Q: The target is a GST C-terminal domain-containing protein from Gammaproteobacteria: MVDGELVVTESAAIINYLASKVADRQLKPVDGTPLRAKYDEMCFFLLCELEQPLWTAAKHKFALAEEYRVPEILTKTVAHEFHRAQTALLLLLEKRQFAVGDSFTMADIILTHTINWAQKFEFDVEEKLLKYRDRTIERPAYARAQQKIAASS

The starting minibinder is: MFRVLIRFFEATFAIAELGDDEREFNEFFRELMEAYRERFRRNGGDEEEFRRLFRRFVREFLDR

Here is the predicted structure of the unmutated complex.
Amino acid sequence: MVDGELVVTESAAIINYLASKVADRQLKPVDGTPLRAKYDEMCFFLLCELEQPLWTAAKHKFALAEEYRVPEILTKTVAHEFHRAQTALLLLLEKRQFAVGDSFTMADIILTHTINWAQKFEFDVEEKLLKYRDRTIERPAYARAQQKIAASS
Amino acid sequence: MFRVLIRFFEATFAIAELGDDEREFNEFFRELMEAYRERFRRNGGDEEEFRRLFRRFVREFLDR
């Protein structure tokens, strides 16, 4: 049914469509610029490298039928892969305050959720990333989104 | 399907960042939710299963 890249592309298309109905959107750098290339690099890294161990964890925690689960990998392969992805992420982030450039973008939304996901699954998360996440979730839009979704359940 | 709901949260956060108008936010959210419901139905799911997955997503990823 769902493989990450196909689902992400459709979700991005829906987001782009809805965003086009509102003037002056700043969540994605202008096409054809060096900053856009860095934005694309970060987004692909987050979805393909950082999220993948967490999705594997979710599969073995509850998303797979029980007969296909191997929970022992959570403290072995999955933890190892997530640690390696965090190390690579810290190099990509350098000393910046945002995931890409010097302003908030969709890359920050993806990264912030991925950090929350890792912490909810009790993986070790670097202190620098936790401090970054704490700043991002102070944005009013985060509470609006979280509250709206919870109220719709 | 569960992975799709992660994208739903991210999209909702993005819509909330795009502006402060509450009526506009609610309109975009309704359109987004309907798009995800329709996608779920096209994949053979029913409303009861969608509701169960949605509640589980809230519990596992949004509740503390």
């Amino acid at each position: 049914m769902v493989d990450g890249e196909l689902v992400v592309t459709e979700s991005a298309a829906i987001i782009n469509y809805l965003a086009s109905k509102v003037a002056d959107r700043q969540l994605k750098p202008v096409d054809g610029t060096p900053l856009r290339a860095k934005y694309d690099e970060m987004c692909f890294f987050l979805l393909c490298e950082l999220e993948q161990p967490l999705w594997t964890a979710a599969k073995h925690k509850f998303a797979l039928a029980e007969e296909y689960r191997v929970p022992e990998i959570l403290t072995k392969t999955v933890a190892h892969e997530f640690h390696r992805a965090q190390t690579a992420l810290l190099l990509l982030l350098e000393k910046r305050q945002f995931a890409v450039g010097d302003s908030f973008t969709m890359a920050d939304i993806i990264l912030t959720h991925t950090i929350n996901w890792a912490q909810k699954f009790e993986f070790d998360v670097e202190e620098k990333l936790l401090k970054y996440r704490d700043r991002t979730i102070e944005r009013p839009a985060y509470a609006r989104a979280q509250q709206k979704i919870a109220a719709s359940s | 399907m569960f992975r799709v709901l992660i994208r739903f949260f991210e999209a909702t956060f993005a819509i909330a960042e795009l502006g402060d108008d509450e009526r506009e936010f609610n309109e975009f959210f309704r359109e987004l939710m309907e798009a995800y419901r329709e996608r779920f139905r096209r994949n053979g799911g029913d409303e009861e299963e969608f509701r169960r997955l949605f509640r589980r997503f809230v519990r596992e990823f949004l509740d503390r």

A: Every structure and binding outcome here comes from computation rather than experiment.

Q: What do L18S, D21S and E22M do to the binder? Leu18 contacts target Leu27, Asp21 grazes target Arg144, and Glu22 forms a salt bridge with that arginine.

A: Predicted affinity falls sharply. Ser18 shifts to target Val22 and Arg25, Ser21 has no steady partner, and Met22 only brushes Arg144. Losing both a hydrophobic contact and a charge pair probably explains the drop.

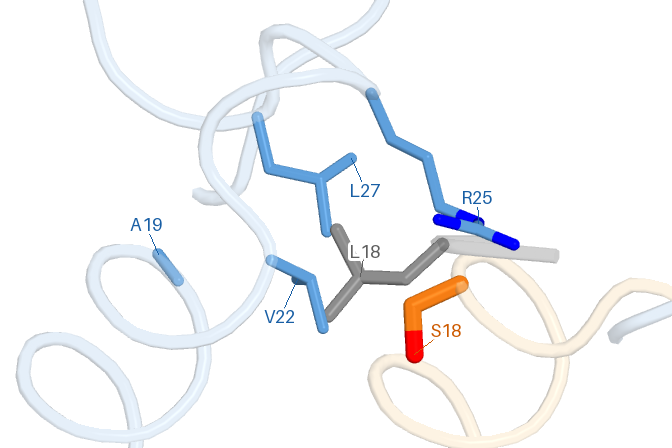
L18S near target Val22, Arg25 and Leu27, with the old side chain gray, the new one orange and target residues blue. Dashes in these pictures mark polar contacts in a single prediction; the description keeps to bonds found in a majority of the models.

Q: What about E17R, R39A and R56D? Binder Glu17 pairs with target Arg139 beside Leu27, Phe104 and Ala141, Arg39 pairs with target Glu10, and Arg56 touches target Phe62.

A: The predicted effect is strongly negative, and no reliable bound structure emerges. Arginine facing target Arg139 could turn attraction into repulsion, although Ala39 also forfeits a salt bridge.

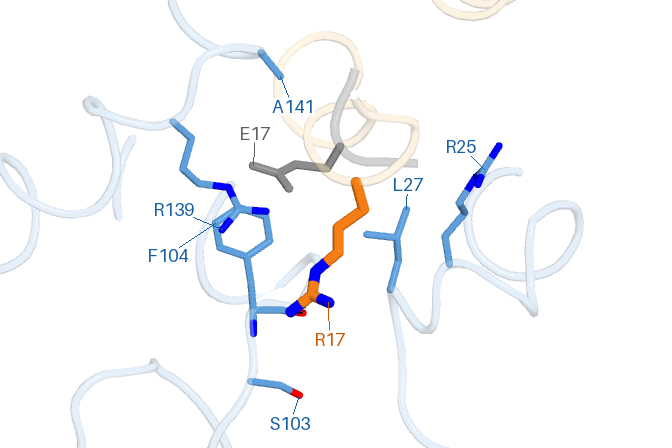
E17R near target Leu27, Phe104 and Arg139.

Q: And M1V, R39T and F54M? Binder Met1 has no steady contact, Arg39 pairs with target Glu10, and Phe54 lies against target Ile149, Ser152 and Ser153.

A: Predicted affinity decreases. Val1 stays unengaged, Met54 keeps only target Ser153, and Thr39 barely reaches target Glu10. The broken salt bridge is one plausible cost.

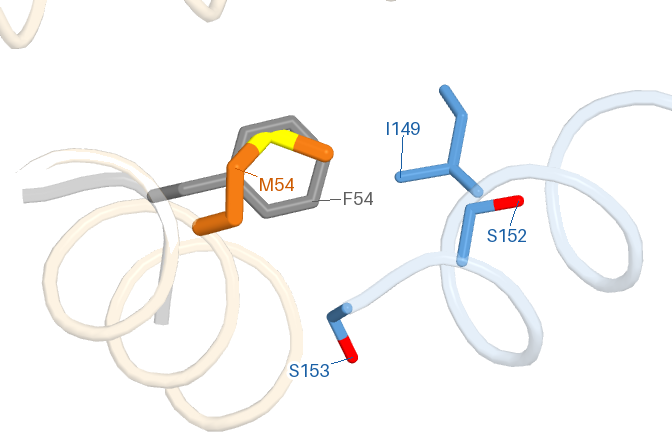
F54M near target Ile149, Ser152 and Ser153.

Q: How do D20P, E31Q and F61W fare? Binder Asp20 grazes target Arg144, Glu31 has no steady partner, and Phe61 meets target Phe62, His113, Trp117 and Phe121.

A: Predicted affinity rises, and this mutant becomes the parent sequence. Pro20 makes a backbone hydrogen bond to target Arg144, Gln31 makes one to target Val2, and Trp61 rests on target Trp117, Lys120 and Phe121. The larger ring may suit this aromatic patch, while proline may stiffen the loop, but their contributions cannot be separated.

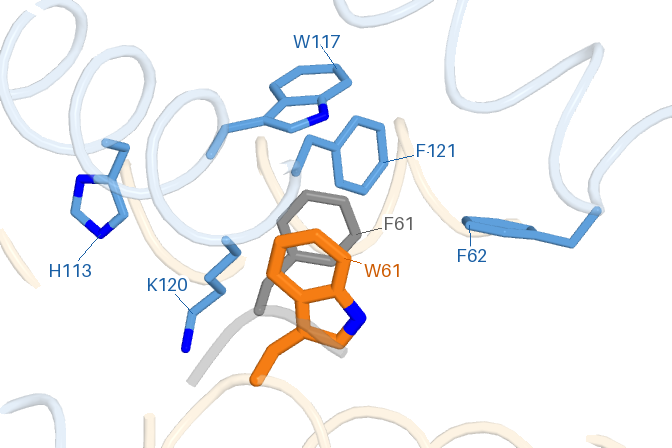
F61W near target Trp117, Lys120 and Phe121.

Q: What happens with A11D, F13T and G19Y? Binder Ala11 touches target Ser11, Gly19 grazes target Arg144, and Phe13 contacts target Phe104, Ile109, His113, Thr136, Ala141 and Tyr142.

A: Predicted affinity increases, so all three carry forward into the parent sequence. Asp11 meets target Ile15. Thr13 keeps target Ile109 and Ala141 and hydrogen-bonds to His113. Tyr19 reaches target Val22 and makes a backbone hydrogen bond to Arg144. Together, the polar bonds and extra loop packing may outweigh the lost phenyl ring.

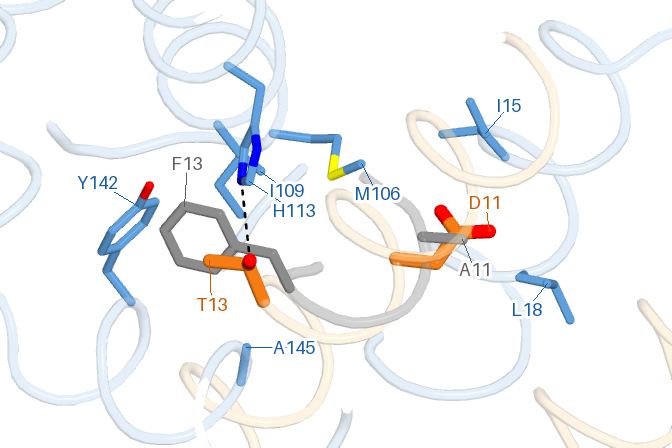
F13T and A11D near target Ile15, Ile109 and His113.

Q: What of R7K, F9Q and E10L? Binder Arg7 touches target Ser11 and pairs with Glu51. Phe9 contacts target His113, Tyr142, Ala145, Gln146 and Ile149. Glu10 lies on target Ile109, Ile110 and His113, near the like-charged Glu51.

A: This mutant is predicted to be deleterious. Lys7 keeps the salt bridge and Leu10 adds target Ile15. Gln9 hydrogen-bonds to target Tyr142 and Gln146 but loses His113 and Ala145, so those bonds may be poor compensation for aromatic packing.

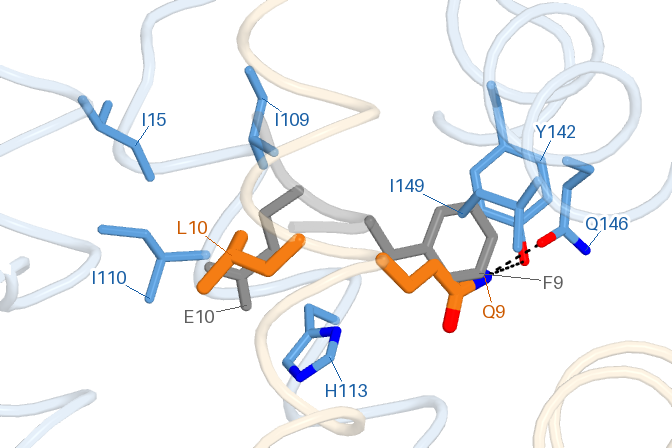
F9Q and E10L near target Ile109, Tyr142 and Gln146.

Q: Suppose E10L comes with T12V and D63L? Besides those Glu10 contacts, binder Thr12 touches target Ala145 and Ile149, while Asp63 has no steady partner.

A: The combination is predicted to be neutral, leaving the parent sequence unchanged. Leu10 adds target Met106, Val12 keeps threonine's contacts, and Leu63 skims target Ala150. Leucine seems tolerated at position 10, which points to R7K or F9Q in the previous mutant.

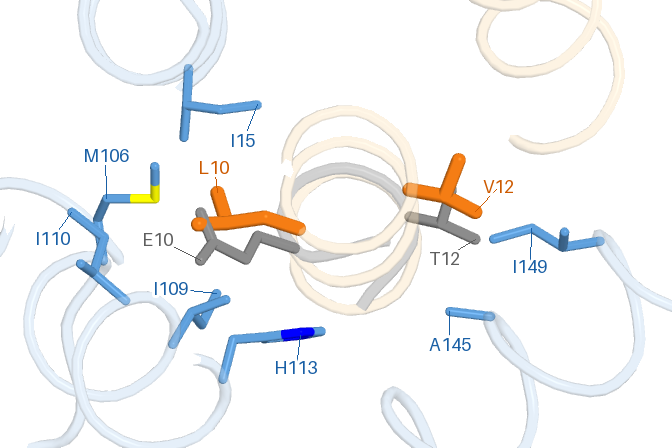
E10L and T12V near target Met106, Ile110 and Ile149.

Q: How about R7L, D11S and T13I? Binder Arg7 pairs with target Glu51, Asp11 touches target Ile15, and Thr13 hydrogen-bonds to target His113.

A: Predicted affinity decreases steeply. Leu7 retains only target Ser11, the new serine makes glancing contacts, and Ile13 meets target Ile109, Tyr142 and Ala145. Hydrophobic side chains cannot supply the lost salt bridge and hydrogen bond, which likely matters.

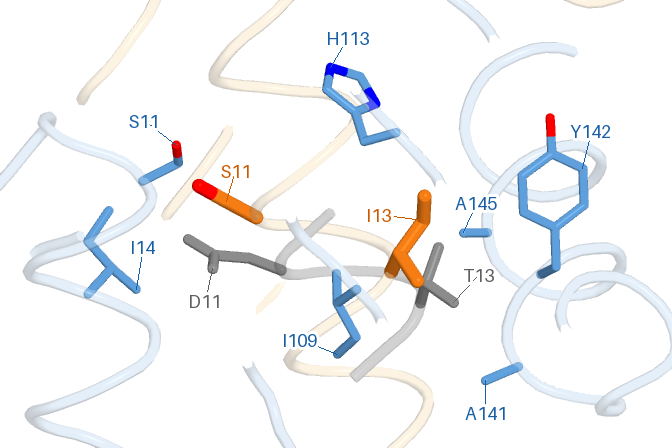
T13I and D11S near target Ser11, Ile109 and His113.

Q: And R7V, E17R and F54I? Binder Arg7 and Glu17 pair with target Glu51 and Arg139, respectively, and Phe54 covers target Ile149, Ser152 and Ser153.

A: These are predicted to be very harmful, with no dependable placement of the binder. Two salt bridges are removed at once, and Arg17 may again repel target Arg139.

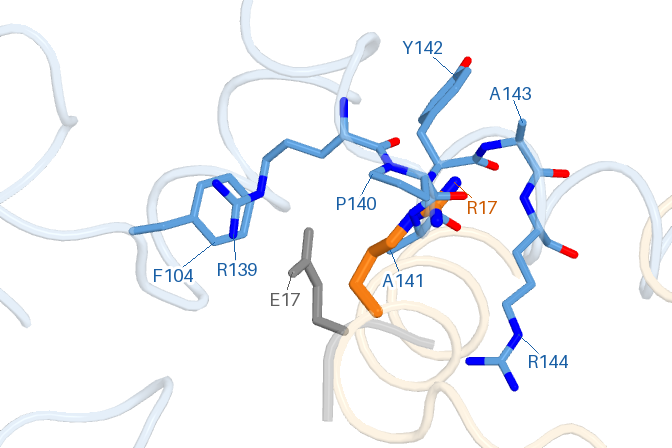
E17R, overlaid on the parent's pose, near target Phe104 and Arg139.

Q: What follows from R3E, L18Q and E60V? Binder Arg3 pairs with target Glu51 and touches Trp55, Leu18 contacts target Leu27, and Glu60 grazes target Lys120.

A: There is a large fall in predicted affinity, and the binder shifts. Glu3 pairs with target Lys120, Gln18 meets target Arg25, and Val60 reaches target Lys148 and Ser152. Charge reversal near target Glu51 could drive the movement, and a polar residue at position 18 again gives up Leu27.

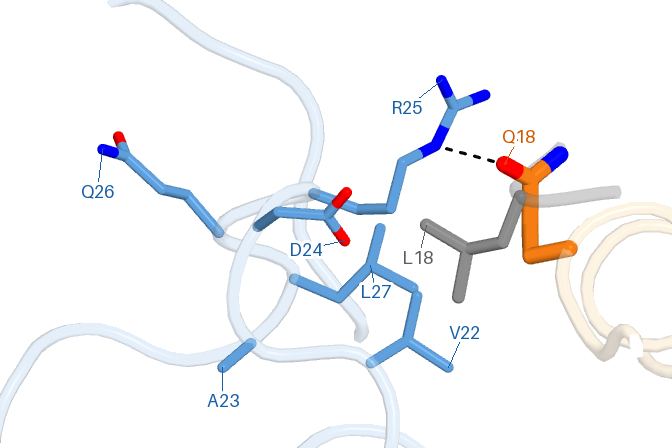
L18Q near target Arg25 and Leu27.

Q: What do F8L, F29S and R55N do? Binder Phe8 touches target Ile149, Phe29 covers target Lys148, Ile149 and Ser152, and Arg55 meets target Ser153.

A: The predicted effect is negative. Asn55 keeps its partner, but Leu8 hardly reaches target Ile149 and Ser29 retains only Lys148. Removing two rings probably leaves this target helix less well covered.

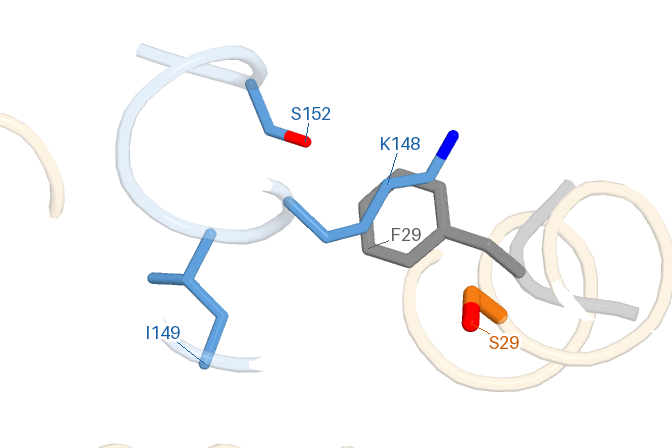
F29S near target Lys148, Ile149 and Ser152.

Q: What about R3F, F28A and L62I? Binder Arg3 engages target Glu51 and Trp55, Phe28 has no steady target contact, and Leu62 touches target Gln146 and Ile149.

A: Predicted affinity holds about level. Phe3 lies on target Trp55, Ala58 and Ala63, Ala28 remains unengaged, and Ile62 keeps leucine's partners. New hydrophobic packing may offset the lost salt bridge.

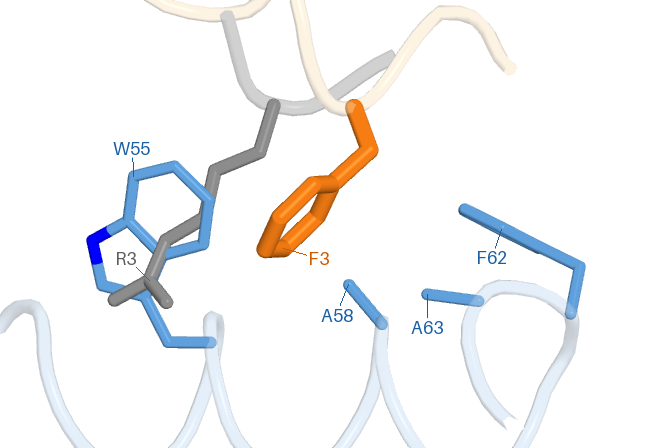
R3F near target Trp55, Ala58 and Ala63, with the old binder overlaid on the new pose.

Q: And R7M, P20S and R42Y? Binder Arg7 pairs with target Glu51, Pro20 makes a backbone hydrogen bond to target Arg144, and Arg42 brushes target Thr9.

A: Predicted affinity falls. Ser20 preserves the backbone bond, Tyr42 finds no steady partner, and Met7 keeps only target Ser11. The missing charge at position 7 is again a likely contributor.

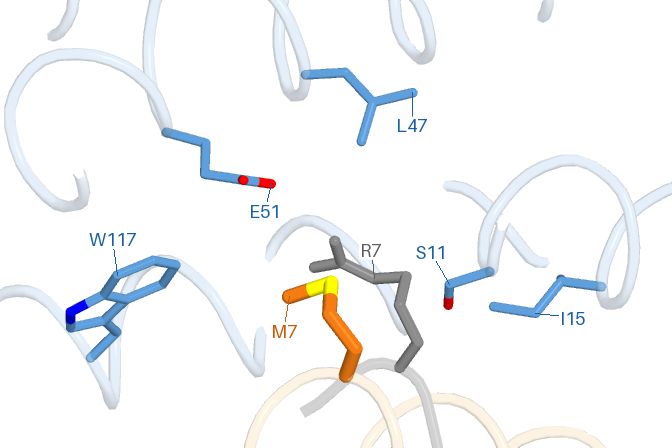
R7M near target Ser11 and Glu51.

Q: How do F2M, D11F and T12E fare? Binder Phe2 contacts target Trp55, Ala58, Phe62, Trp117 and Phe121, Asp11 touches target Ile15, and Thr12 meets target Ala145 and Ile149.

A: They are predicted to be strongly deleterious. Met2 touches target Trp55, Phe62 and Ala63, Phe11 adds target Ile14, and Glu12 keeps threonine's partners. Binder Phe9 loses target His113, Tyr142 and Ala145, so added bulk at 11, or charge against a hydrophobic surface at 12, may unseat the first helix.

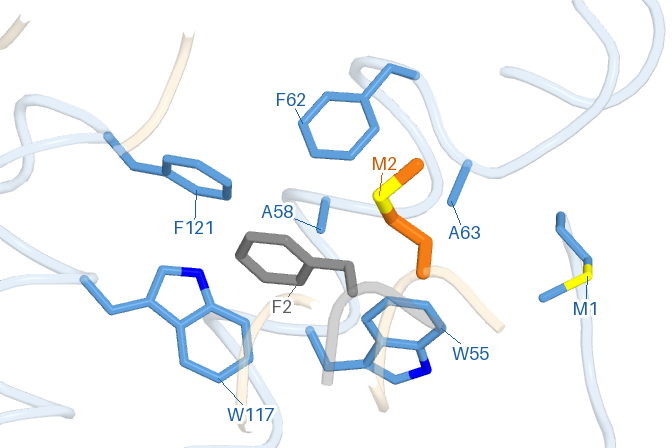
F2M near target Trp55, Phe62 and Trp117.

Q: What happens with P20E, A35G and F54L? Binder Pro20 bonds to target Arg144, Ala35 has no steady partner, and Phe54 covers target Ile149, Ser152 and Ser153.

A: The mutant is predicted to be harmless, though no improvement. Glu20 keeps the backbone bond, and Gly35 skims target Met1 and Val2. Leu54 retains only target Ser153, as methionine did, so that reduced contact alone seems insufficient to explain the earlier decline.

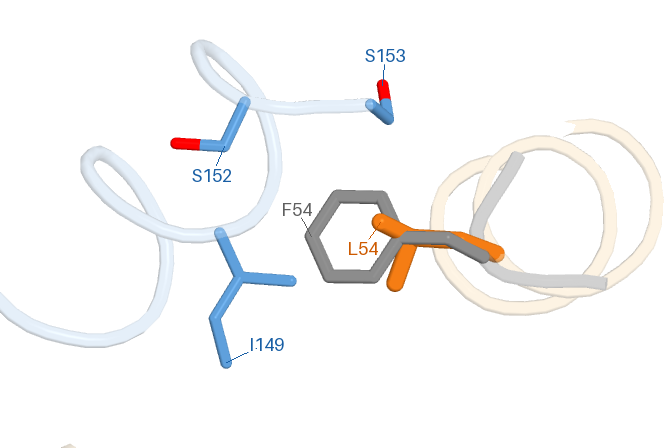
F54L near target Ile149, Ser152 and Ser153.

Q: What of F2Y, N26D and F29Y? Binder Phe2 sits among the target's aromatics, Asn26 hydrogen-bonds to target Lys148, and Phe29 covers target Lys148, Ile149 and Ser152.

A: Predicted affinity barely moves. Tyr2 keeps target Phe62, Trp117 and Phe121, Asp26 forms a salt bridge with target Lys148, and Tyr29 loses target Ile149 but hydrogen-bonds to Ser152. These conservative substitutions appear to trade comparable interactions.

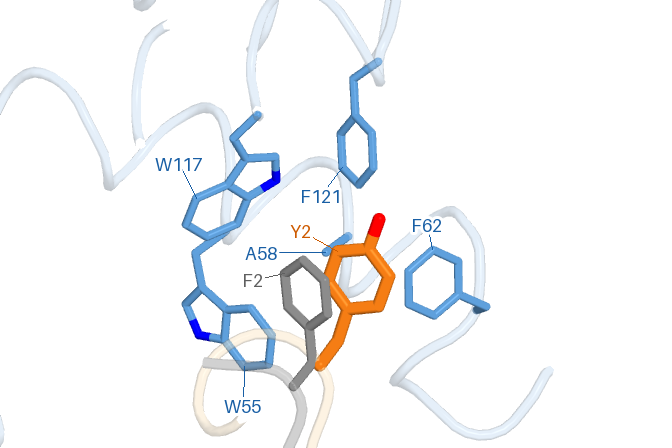
F2Y near target Phe62, Trp117 and Phe121.

Q: And F2V, E10V and P20E? Binder Phe2 contacts that aromatic patch, Glu10 lies on target Ile109, Ile110 and His113, and Pro20 bonds to target Arg144.

A: The predicted effect is about neutral. Val2 keeps only target Phe62, Val10 only target His113, and Glu20 adds a salt bridge to target Arg25. That bridge and relief from repulsion near target Glu51 may balance the lost packing.

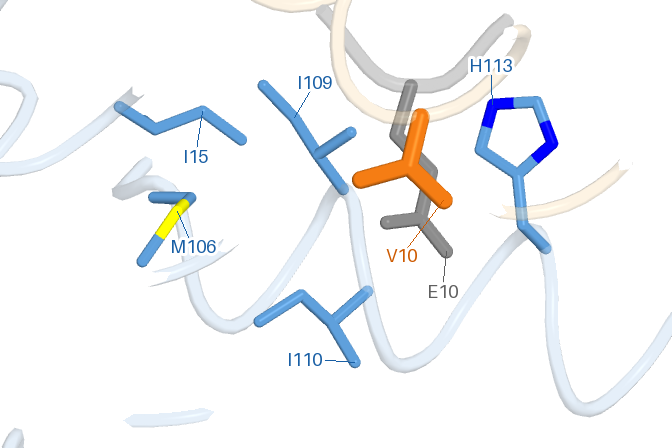
E10V near target Ile109, Ile110 and His113.

Q: What about F8W, E10D and Y19E? Binder Phe8 touches target Ile149, Glu10 sits near target Glu51, and Tyr19 meets target Val22 and Arg144.

A: Predicted affinity falls heavily, and the complex cannot be modelled with confidence. Crowding by tryptophan or loss of tyrosine packing could contribute, but there are no contacts to settle it.

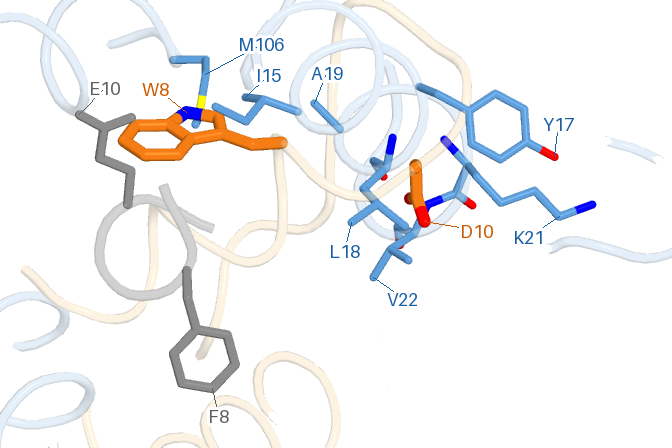
F8W and E10D, overlaid on the parent's pose, near target Ile15, Leu18 and Met106.

Q: Which design comes out best?

A: The one carrying A11D, F13T, G19Y, D20P, E31Q and F61W, with predicted affinity far above the start: MFRVLIRFFEDTTAIAELYPDEREFNEFFRQLMEAYRERFRRNGGDEEEFRRLFRRFVREWLDR

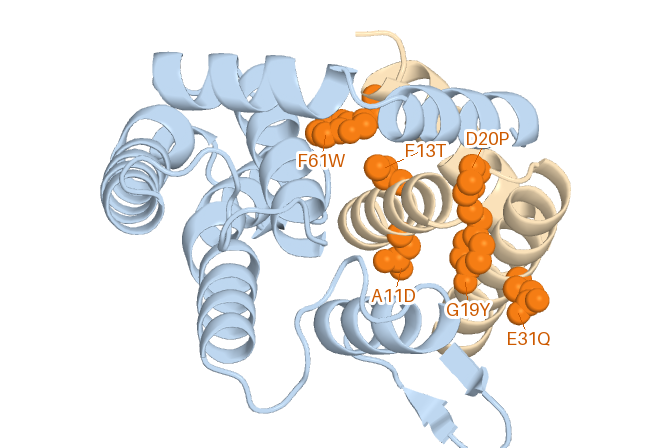
The final complex, with the target pale blue, the binder pale orange and side chains differing from the start as orange spheres.

Q: What does this target want from a binder?

A: Since substitutions come in groups, individual preferences are inferences. The predictions favor arginine at binder position 7 facing target Glu51, glutamate at 17 and 22 facing target Arg139 and Arg144, and leucine at 18 against target Leu27. They favor aromatic rings at 8, 9 and 29 along the target helix bearing Ile149, and tryptophan at 61 beside target Trp117 and Phe121. Threonine at 13, bonding to target His113, and tyrosine at 19, on target Val22, also belong to the preferred combination.

Binder positions 2, 10, 20 and 54 tolerate some variation. The predictions argue against charge reversal at 3 or 17, hydrophobic replacements at 7, polar residues at 9 or 18, and pairing a bulky residue at 11 with a charged one at 12.